The nanobody in this example covered a patch of a UBP-type domain-containing protein where strands presented tryptophan, leucine and valine side chains, bordered by loops carrying several acidic residues. All structures and binding effects described here were computed, and experiments might show otherwise.

Target sequence: MTQPRWRAEPVDGHQPVCTHQPGLPEPVSVAAATECEDCVREGTSWVHLRRCLACQHVGCCDSSPQRHATSHWQAATHPVVASAEPGERWAWCYADEVLLVPAS

Starting nanobody: QVQLVESGGGVVQPGRSLRLSCAASGFTSSDIFAGWYRQAPGKQRELVAYIFDPANVIRYADSVKGRFTISRDNSKNTMYLQMNSLKPEDTAVYYCARIDNGGTIDWYWGQGTQVTVSS

Predicted complex (target, then binder):
């Protein structure tokens, strides 16, 4: 029996619901990244890096000019991205618009 | 020593504006969430607005939509709340809060700044 590895963090006093948690890798196993490959190819810059938890694509955050992580979600319909910044252990579900944090 | 410091509160007449600031210092990593909460006397603290990275997601409580604007200036490590068309029901102590990116989910809170809207 598999317990959820992630939980939706309530930031507004309501317990949010995310239906995309099953099958996500454990938070500790999410690797950091050093570059957005799409940015390197296009000659653009990134602010922060995000890692798709379905296929491991690394894209740039929405503070970046090209927003490659969001573009990946829209194209591949992989709804959950985690921070790929060193030492960060959180994820974001684009589809349900909720913050996911380690369950324990 | 990590610290969040609010400023910009005060007493104003209905219909006027205030801009709150939240200066962050002492943090060794960036935030993933930064937001404004408020607590009126005898009431529970409620969310007013927040900014959430990764997508610059911005959300507002229904009671403030269209009147309040949250923003931040990362070069100054400061978050703002522009409060327009203030109403007496906006009277509260306003707190800034953040969730740090430092490996565990830790909430940090400021000391609060009083906003009073009365004639």
């Amino acid at each position: 029996m598999t317990q959820p590895r992630w939980r939706a963090e309530p930031v507004d006093g309501h317990q949010p619901v995310c239906t995309h948690q099953p099958g996500l890798p454990e938070p500790v196993s999410v690797a950091a990244a050093t570059e957005c490959e799409d940015c390197v190819r296009e000659g653009t810059s990134w602010v922060h890096l995000r890692r798709c938890l379905a296929c491991q694509h690394v894209g740039c955050c929405d503070s970046s000019p090209q927003r490659h992580a969001t573009s990946h979600w829209q194209a591949a319909t992989h709804p959950v991205v985690a921070s790929a910044e060193p030492g960060e252990r959180w994820a974001w579900c684009y589809a349900d618009e909720v913050l996911l944090v380690p369950a324990s | 020593q990590v610290q969040l410091v609010e400023s910009g509160g005060g007493v104003v007449q209905p219909g006027r504006s205030l801009r709150l600031s939240c200066a962050a210092s002492g943090f060794t990593s960036s935030d993933i969430f930064a937001g404004w909460y408020r607590q009126a006397p005898g009431k529970q603290r409620e969310l007013v607005a927040y900014i959430f990275d990764p997508a610059n997601v911005i959300r507002y409580a229904d009671s403030v939509k269209g009147r309040f604007t949250i923003s931040r200036d990362n070069s100054k490590n400061t978050m703002y709340l522009q409060m327009n068309s203030l109403k007496p029901e906006d009277t509260a102590v306003y707190y800034c809060a953040r969730i740090d990116n430092g490996g565990t989910i830790d909430w940090y809170w400021g000391q609060g700044t009083q906003v009073t809207v009365s004639s």

Residues are numbered sequentially along each chain, without an antibody numbering scheme. Each new design was built on, and compared with, the best so far, called the working design.

## Design 1: I32F+W107N

Carrying I32F+W107N, the binder was predicted to attach less firmly, and the starting design was kept. In CDR1, I32 had rested against target W90 and L99, while W107 in CDR3 had hydrogen-bonded to target E9 and touched V11. The variant could not be placed reliably on the target, and neither substitution could be blamed alone.

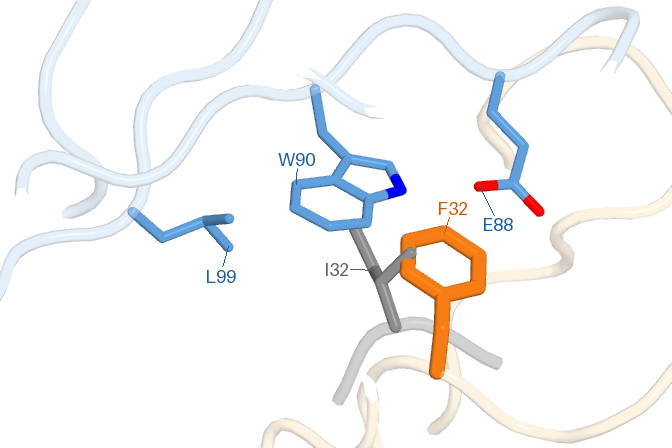
I32F near target E88, W90 and L99, with the old side chain in gray, the new one in orange and target residues in blue. These views use one predicted model apiece and draw its polar contacts as dashes; the text counts only contacts that most of the models share.

## Design 2: W107Y

W107Y was expected to leave affinity about the same, and it was not adopted. Tyrosine kept the hydrogen bond to target E9 but gave up the contact with V11. Both aromatic side chains can donate a hydrogen bond, which may have been the more useful role here.

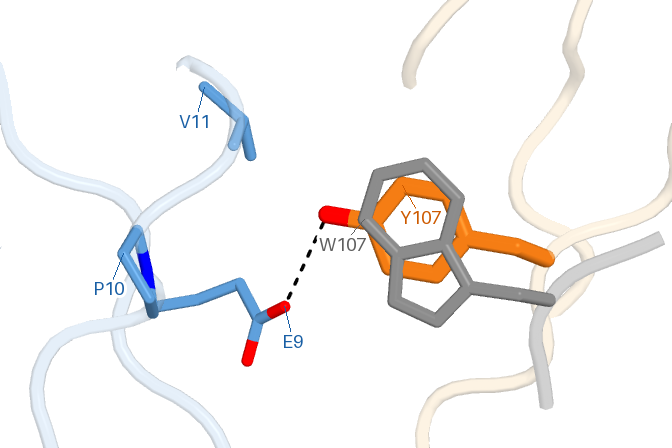
W107Y beside target E9, P10 and V11.

## Design 3: N101W

In the modelled complex, the N101W variant bound far more favorably and became the working design. The CDR3 asparagine had hydrogen-bonded to target E88 and W90. Tryptophan instead bonded to the backbone of target G87 and lay against E88, R89 and W90. Its broad ring plausibly buried more surface, although the binder also shifted, bringing its F52 against target V11 and its V57 against target E97.

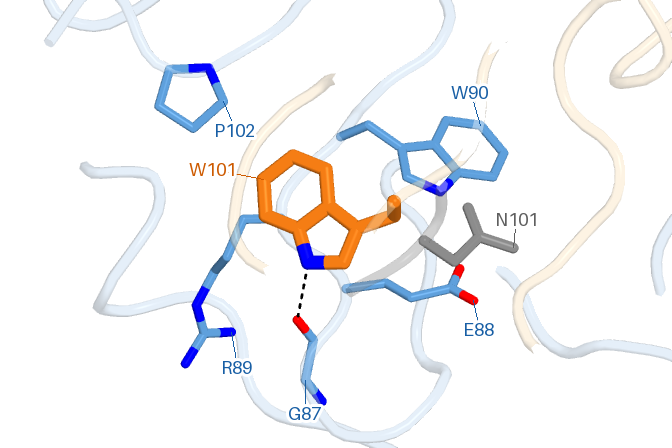
N101W with target G87, E88, R89 and W90.

## Design 4: A55V+I105M

Once A55V+I105M was made, the predicted interaction was severely undermined, and the pair was discarded. In CDR2, A55 had touched target W92 and Y94, but valine reached only W92. In CDR3, I105 had touched target W90 and V101, but methionine reached only V101. Binder I32, F52 and P54 also lost contacts, although F52 gained target W90. The two effects could not be separated.

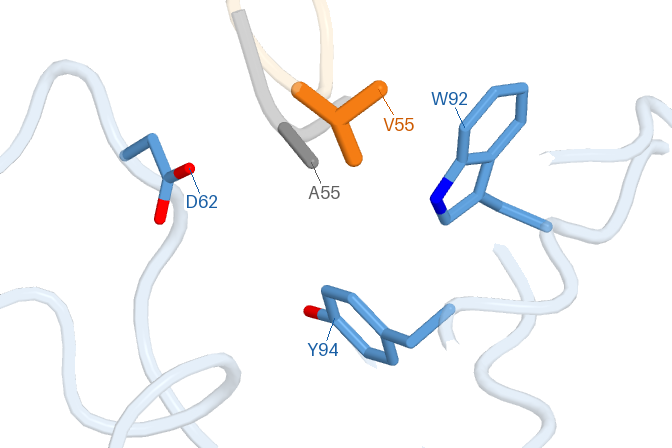
A55V near target D62, W92 and Y94.

## Design 5: A55F

With A55F, the binder was predicted to hold the target far less firmly, so alanine stayed. Phenylalanine made no stable contact in place of those with target W92 and Y94, and binder F52, P54 and V57 parted from target V11, W92 and E97, respectively. The ring was probably too bulky for this part of CDR2.

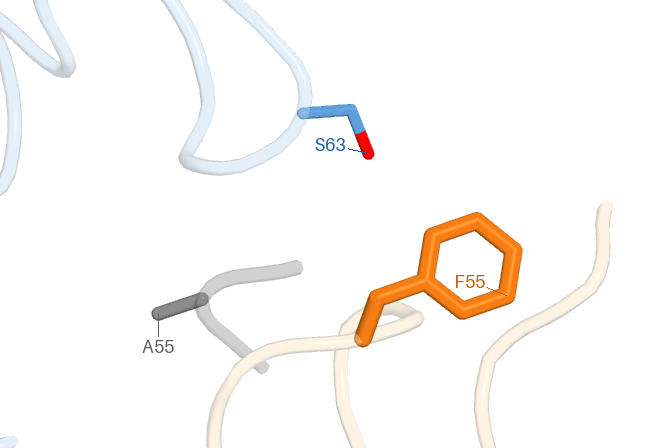
A55F near target S63, with the old binder laid onto the new pose.

## Design 6: Y50R+I99R

Y50R+I99R was expected to lower affinity sharply and was set aside. Binder Y50 in CDR2 had leaned on target V11, and binder I99 in CDR3 on target L99. Placing charges against these nonpolar residues may have been costly, but there was no dependable model of the new complex to support that reading.

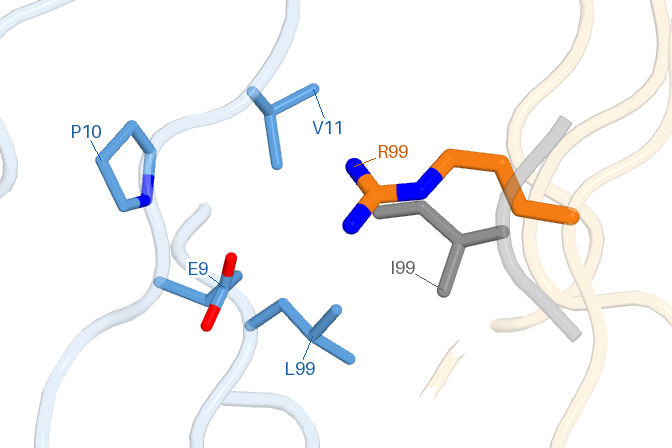
Binder I99R with target E9, P10, V11 and L99.

## Design 7: S30R+V57T

In the computed complex, the S30R+V57T variant bound less favorably than the working design, which was retained. S30 in CDR1 had hydrogen-bonded to target E88. Arginine formed a salt bridge there and touched target H48, but also approached the positive charge of target R50. Threonine only grazed target W92, where V57 had contacted both W92 and E97, and binder Y50 lost target V11. Either repulsion or poorer packing could have outweighed the salt bridge.

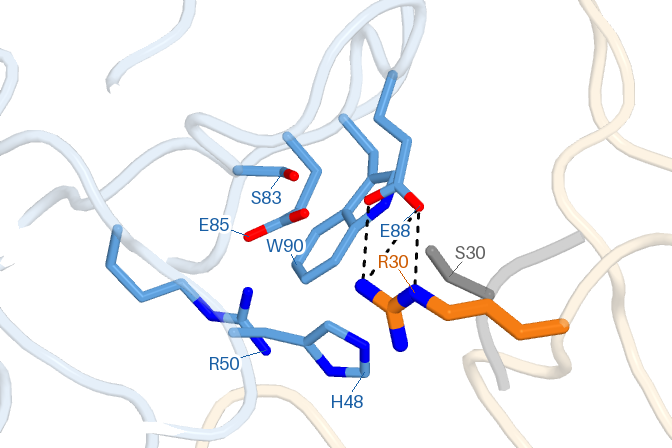
S30R near target H48, R50 and E88, with the old binder laid onto the new pose.

## Design 8: I105L

With I105L in place, the modelled interaction was greatly weakened, and isoleucine was kept. Leucine still touched target V101 but exchanged W90 for E9, while binder W107 lost its hydrogen bond to E9. Since leucine and isoleucine are isomers, the position of the branch seemed to matter more than size.

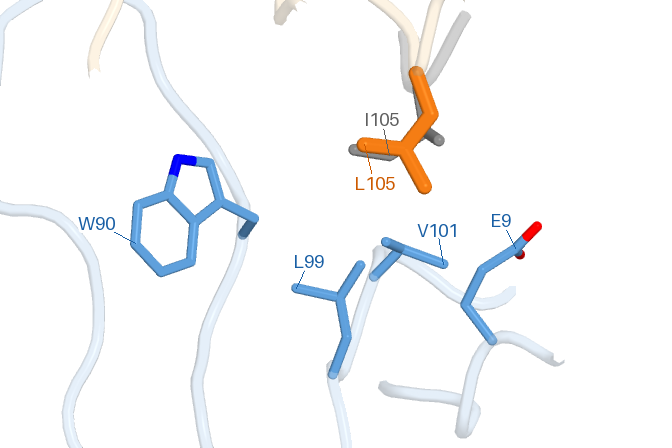
I105L among target E9, W90, L99 and V101.

## Design 9: F33L

Carrying F33L, the binder was predicted to attach less firmly, and the substitution was dropped. Both side chains at this CDR1 position touched target V11, but with leucine, binder F52 no longer did. A new contact between binder N56 and target D62 did not compensate. The phenylalanine ring may have helped organize the aromatic cluster around V11.

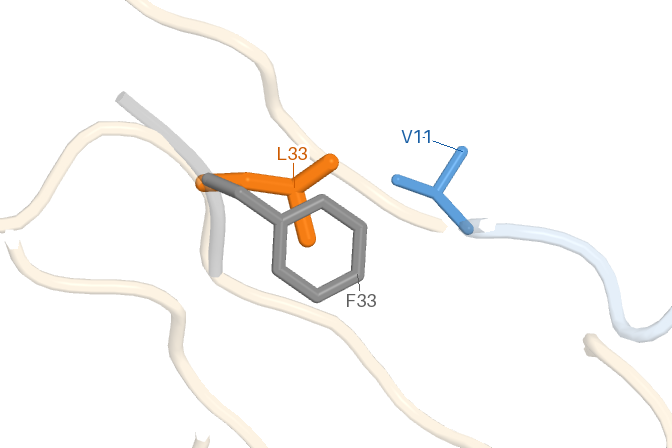
F33L beside target V11.

## Design 10: W101L

W101L was expected to reduce affinity greatly, so the working design was unchanged. Leucine contacted target W90 and L99, but lacked tryptophan's hydrogen bond to the G87 backbone and its packing against E88 and R89. Losing hold of that target loop probably outweighed a new hydrogen bond from binder D53 to target S63.

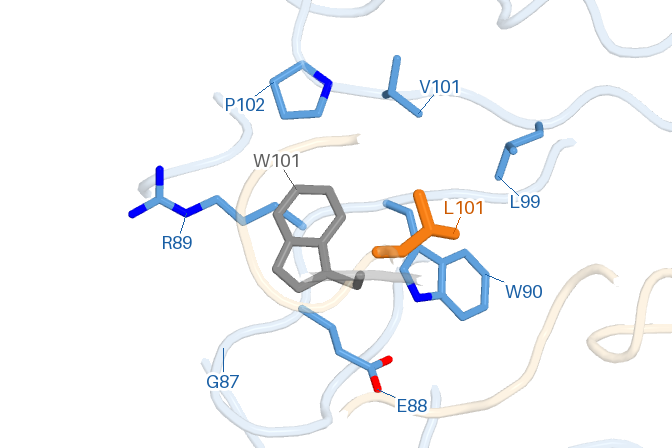
W101L with target G87, E88, R89, W90 and L99.

## Design 11: S30E+W101V

In the modelled complex, the S30E+W101V variant bound more favorably and became the working design. Glutamate formed a salt bridge with target R50 and touched H48. Its backbone hydrogen-bonded to serine's former partner, target E88, despite the nearby like charge. Valine kept only W90 of tryptophan's target contacts. Given the result with leucine at 101, the salt bridge was a plausible source of the gain, but neither substitution was tested alone.

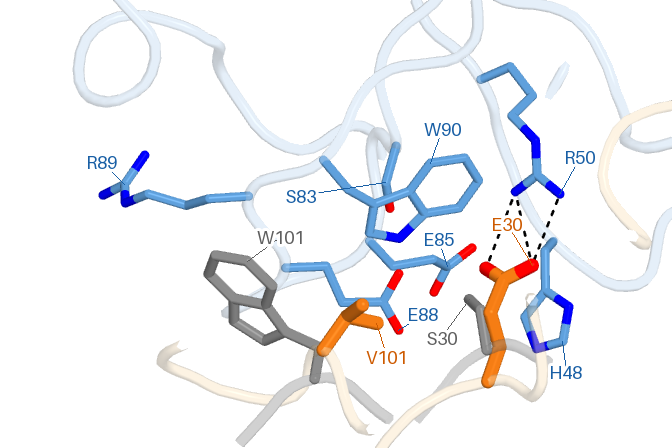
S30E+W101V with target H48, R50, E88, R89 and W90.

## Design 12: A55G

Once A55G was made, the predicted interaction was strengthened, and glycine was carried forward. Alanine's contacts with target W92 and Y94 gave way to a backbone hydrogen bond to target D62. Binder D53 gained a hydrogen bond to target S63, while binder E30 gained one to target H48 and settled against E88. Lacking a side chain, glycine may have let CDR2 adopt a closer-fitting shape.

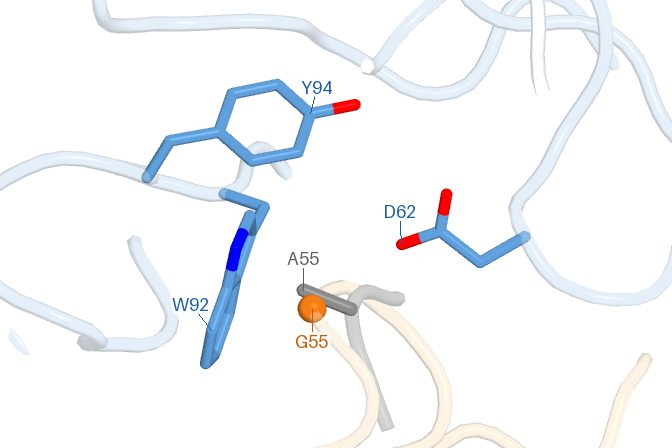
A55G near target D62, W92 and Y94.

## Design 13: I32L

Bearing I32L, the binder was predicted to attach less firmly, so isoleucine remained. Leucine kept the contact with target W90 but lost L99, and binder E30 no longer packed against target E88. As at position 105, isoleucine's shape seemed better suited to spanning neighboring hydrophobic residues.

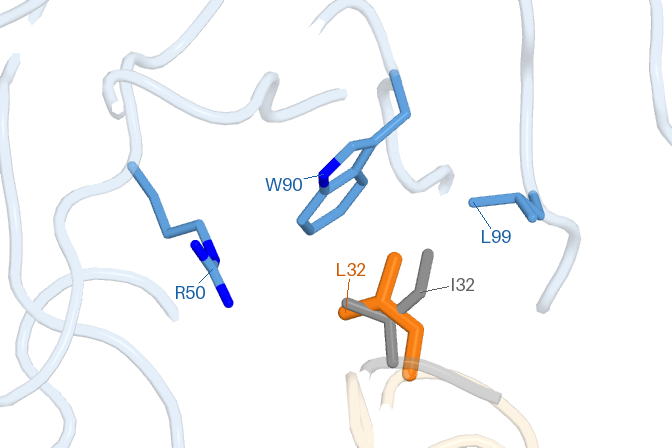
I32L beside target R50, W90 and L99.

## Design 14: I99L

I99L in the binder was expected to leave affinity essentially intact and was not taken up. In the working design, isoleucine only brushed target E9 and L99, and leucine brushed just the latter. With so little contact, a conservative exchange probably had little to disturb.

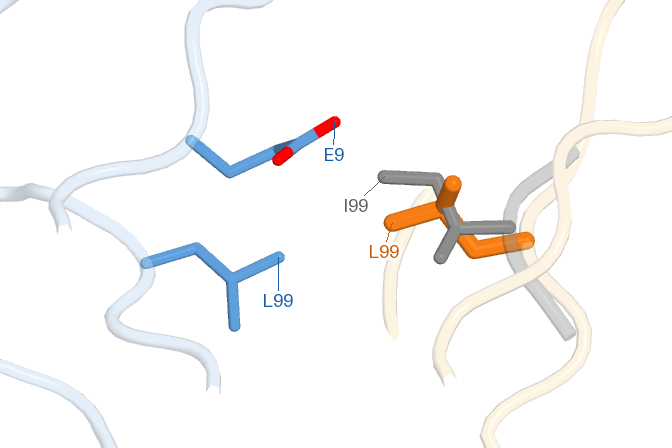
Binder I99L near target E9 and L99.

## Design 15: Y50H+G55N

In the computed complex, the Y50H+G55N variant bound far less favorably and was discarded. Histidine scarcely reached target V11, against which tyrosine had rested. Asparagine contacted target W92 and Y94 but lost glycine's bond to D62, and the contacts that binder E30 and D53 had gained with glycine disappeared. This suggested a reversal of the A55G benefit, though histidine may have shared the cost.

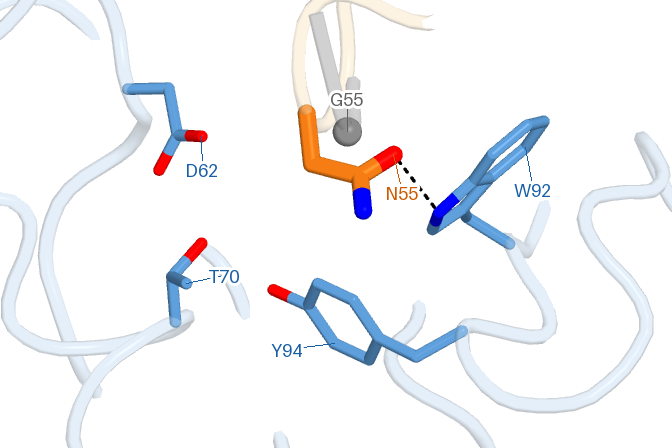
G55N with target D62, T70, W92 and Y94.

## Design 16: N56Y+V101Y

After N56Y+V101Y was introduced, the predicted interaction was badly undermined, and neither substitution was kept. N56 in CDR2 had only skimmed target D62 and R67, and tyrosine skimmed D62 alone. At binder position 101, tyrosine kept target W90 but traded E88 for L99, while binder E30 lost its packing against E88. The move toward L99 echoed W101L, although the pairing left the cause uncertain.

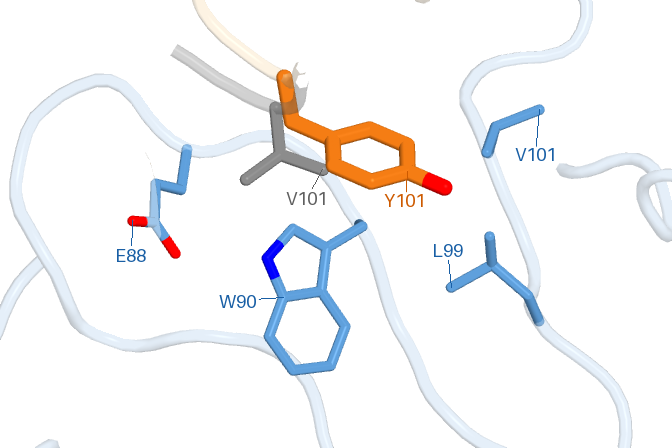
Binder V101Y among target E88, W90, L99 and V101.

The best design overall carried S30E+A55G+N101V relative to the start. It was predicted to bind far better than the starting nanobody, with a confidently modelled interface.

Final nanobody: QVQLVESGGGVVQPGRSLRLSCAASGFTSEDIFAGWYRQAPGKQRELVAYIFDPGNVIRYADSVKGRFTISRDNSKNTMYLQMNSLKPEDTAVYYCARIDVGGTIDWYWGQGTQVTVSS

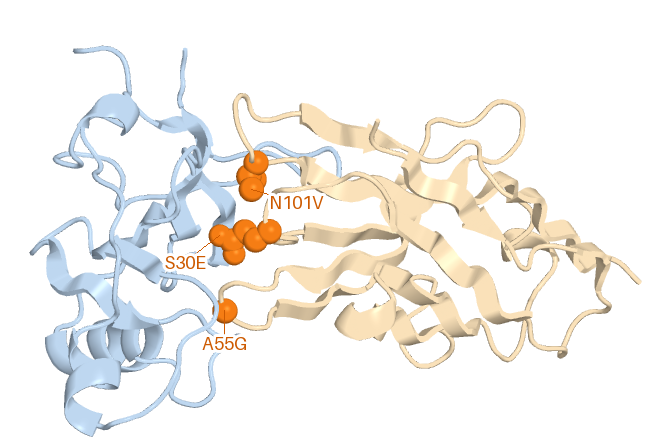
The final complex, with the target in pale blue, the binder in pale orange and the side chains that differ from the start as orange spheres.

The predictions favored a closely fitted hydrophobic center: binder I32, F52, P54, V57 and I105 over target W90, W92, L99 and V101, with aromatic binder residues at 33, 50 and 52 around target V11. At the rim they favored complementary polar groups, with binder E30 facing target R50, R59 facing E97, D53 facing S63, and an aromatic hydrogen-bond donor at 107 facing E9. Glycine suited binder position 55, where the backbone met target D62. Binder position 101 did well with tryptophan, or with valine alongside E30, and followed no simple size rule.

The predictions disfavored bulk at binder position 55 and leucine at 32, 33, 101 or 105. Arginine at 30, 50 or 99 and tyrosine at 101 also warranted caution, though they were tried only in pairs. On this surface, the shape of a hydrophobic side chain appeared to matter as much as its chemistry.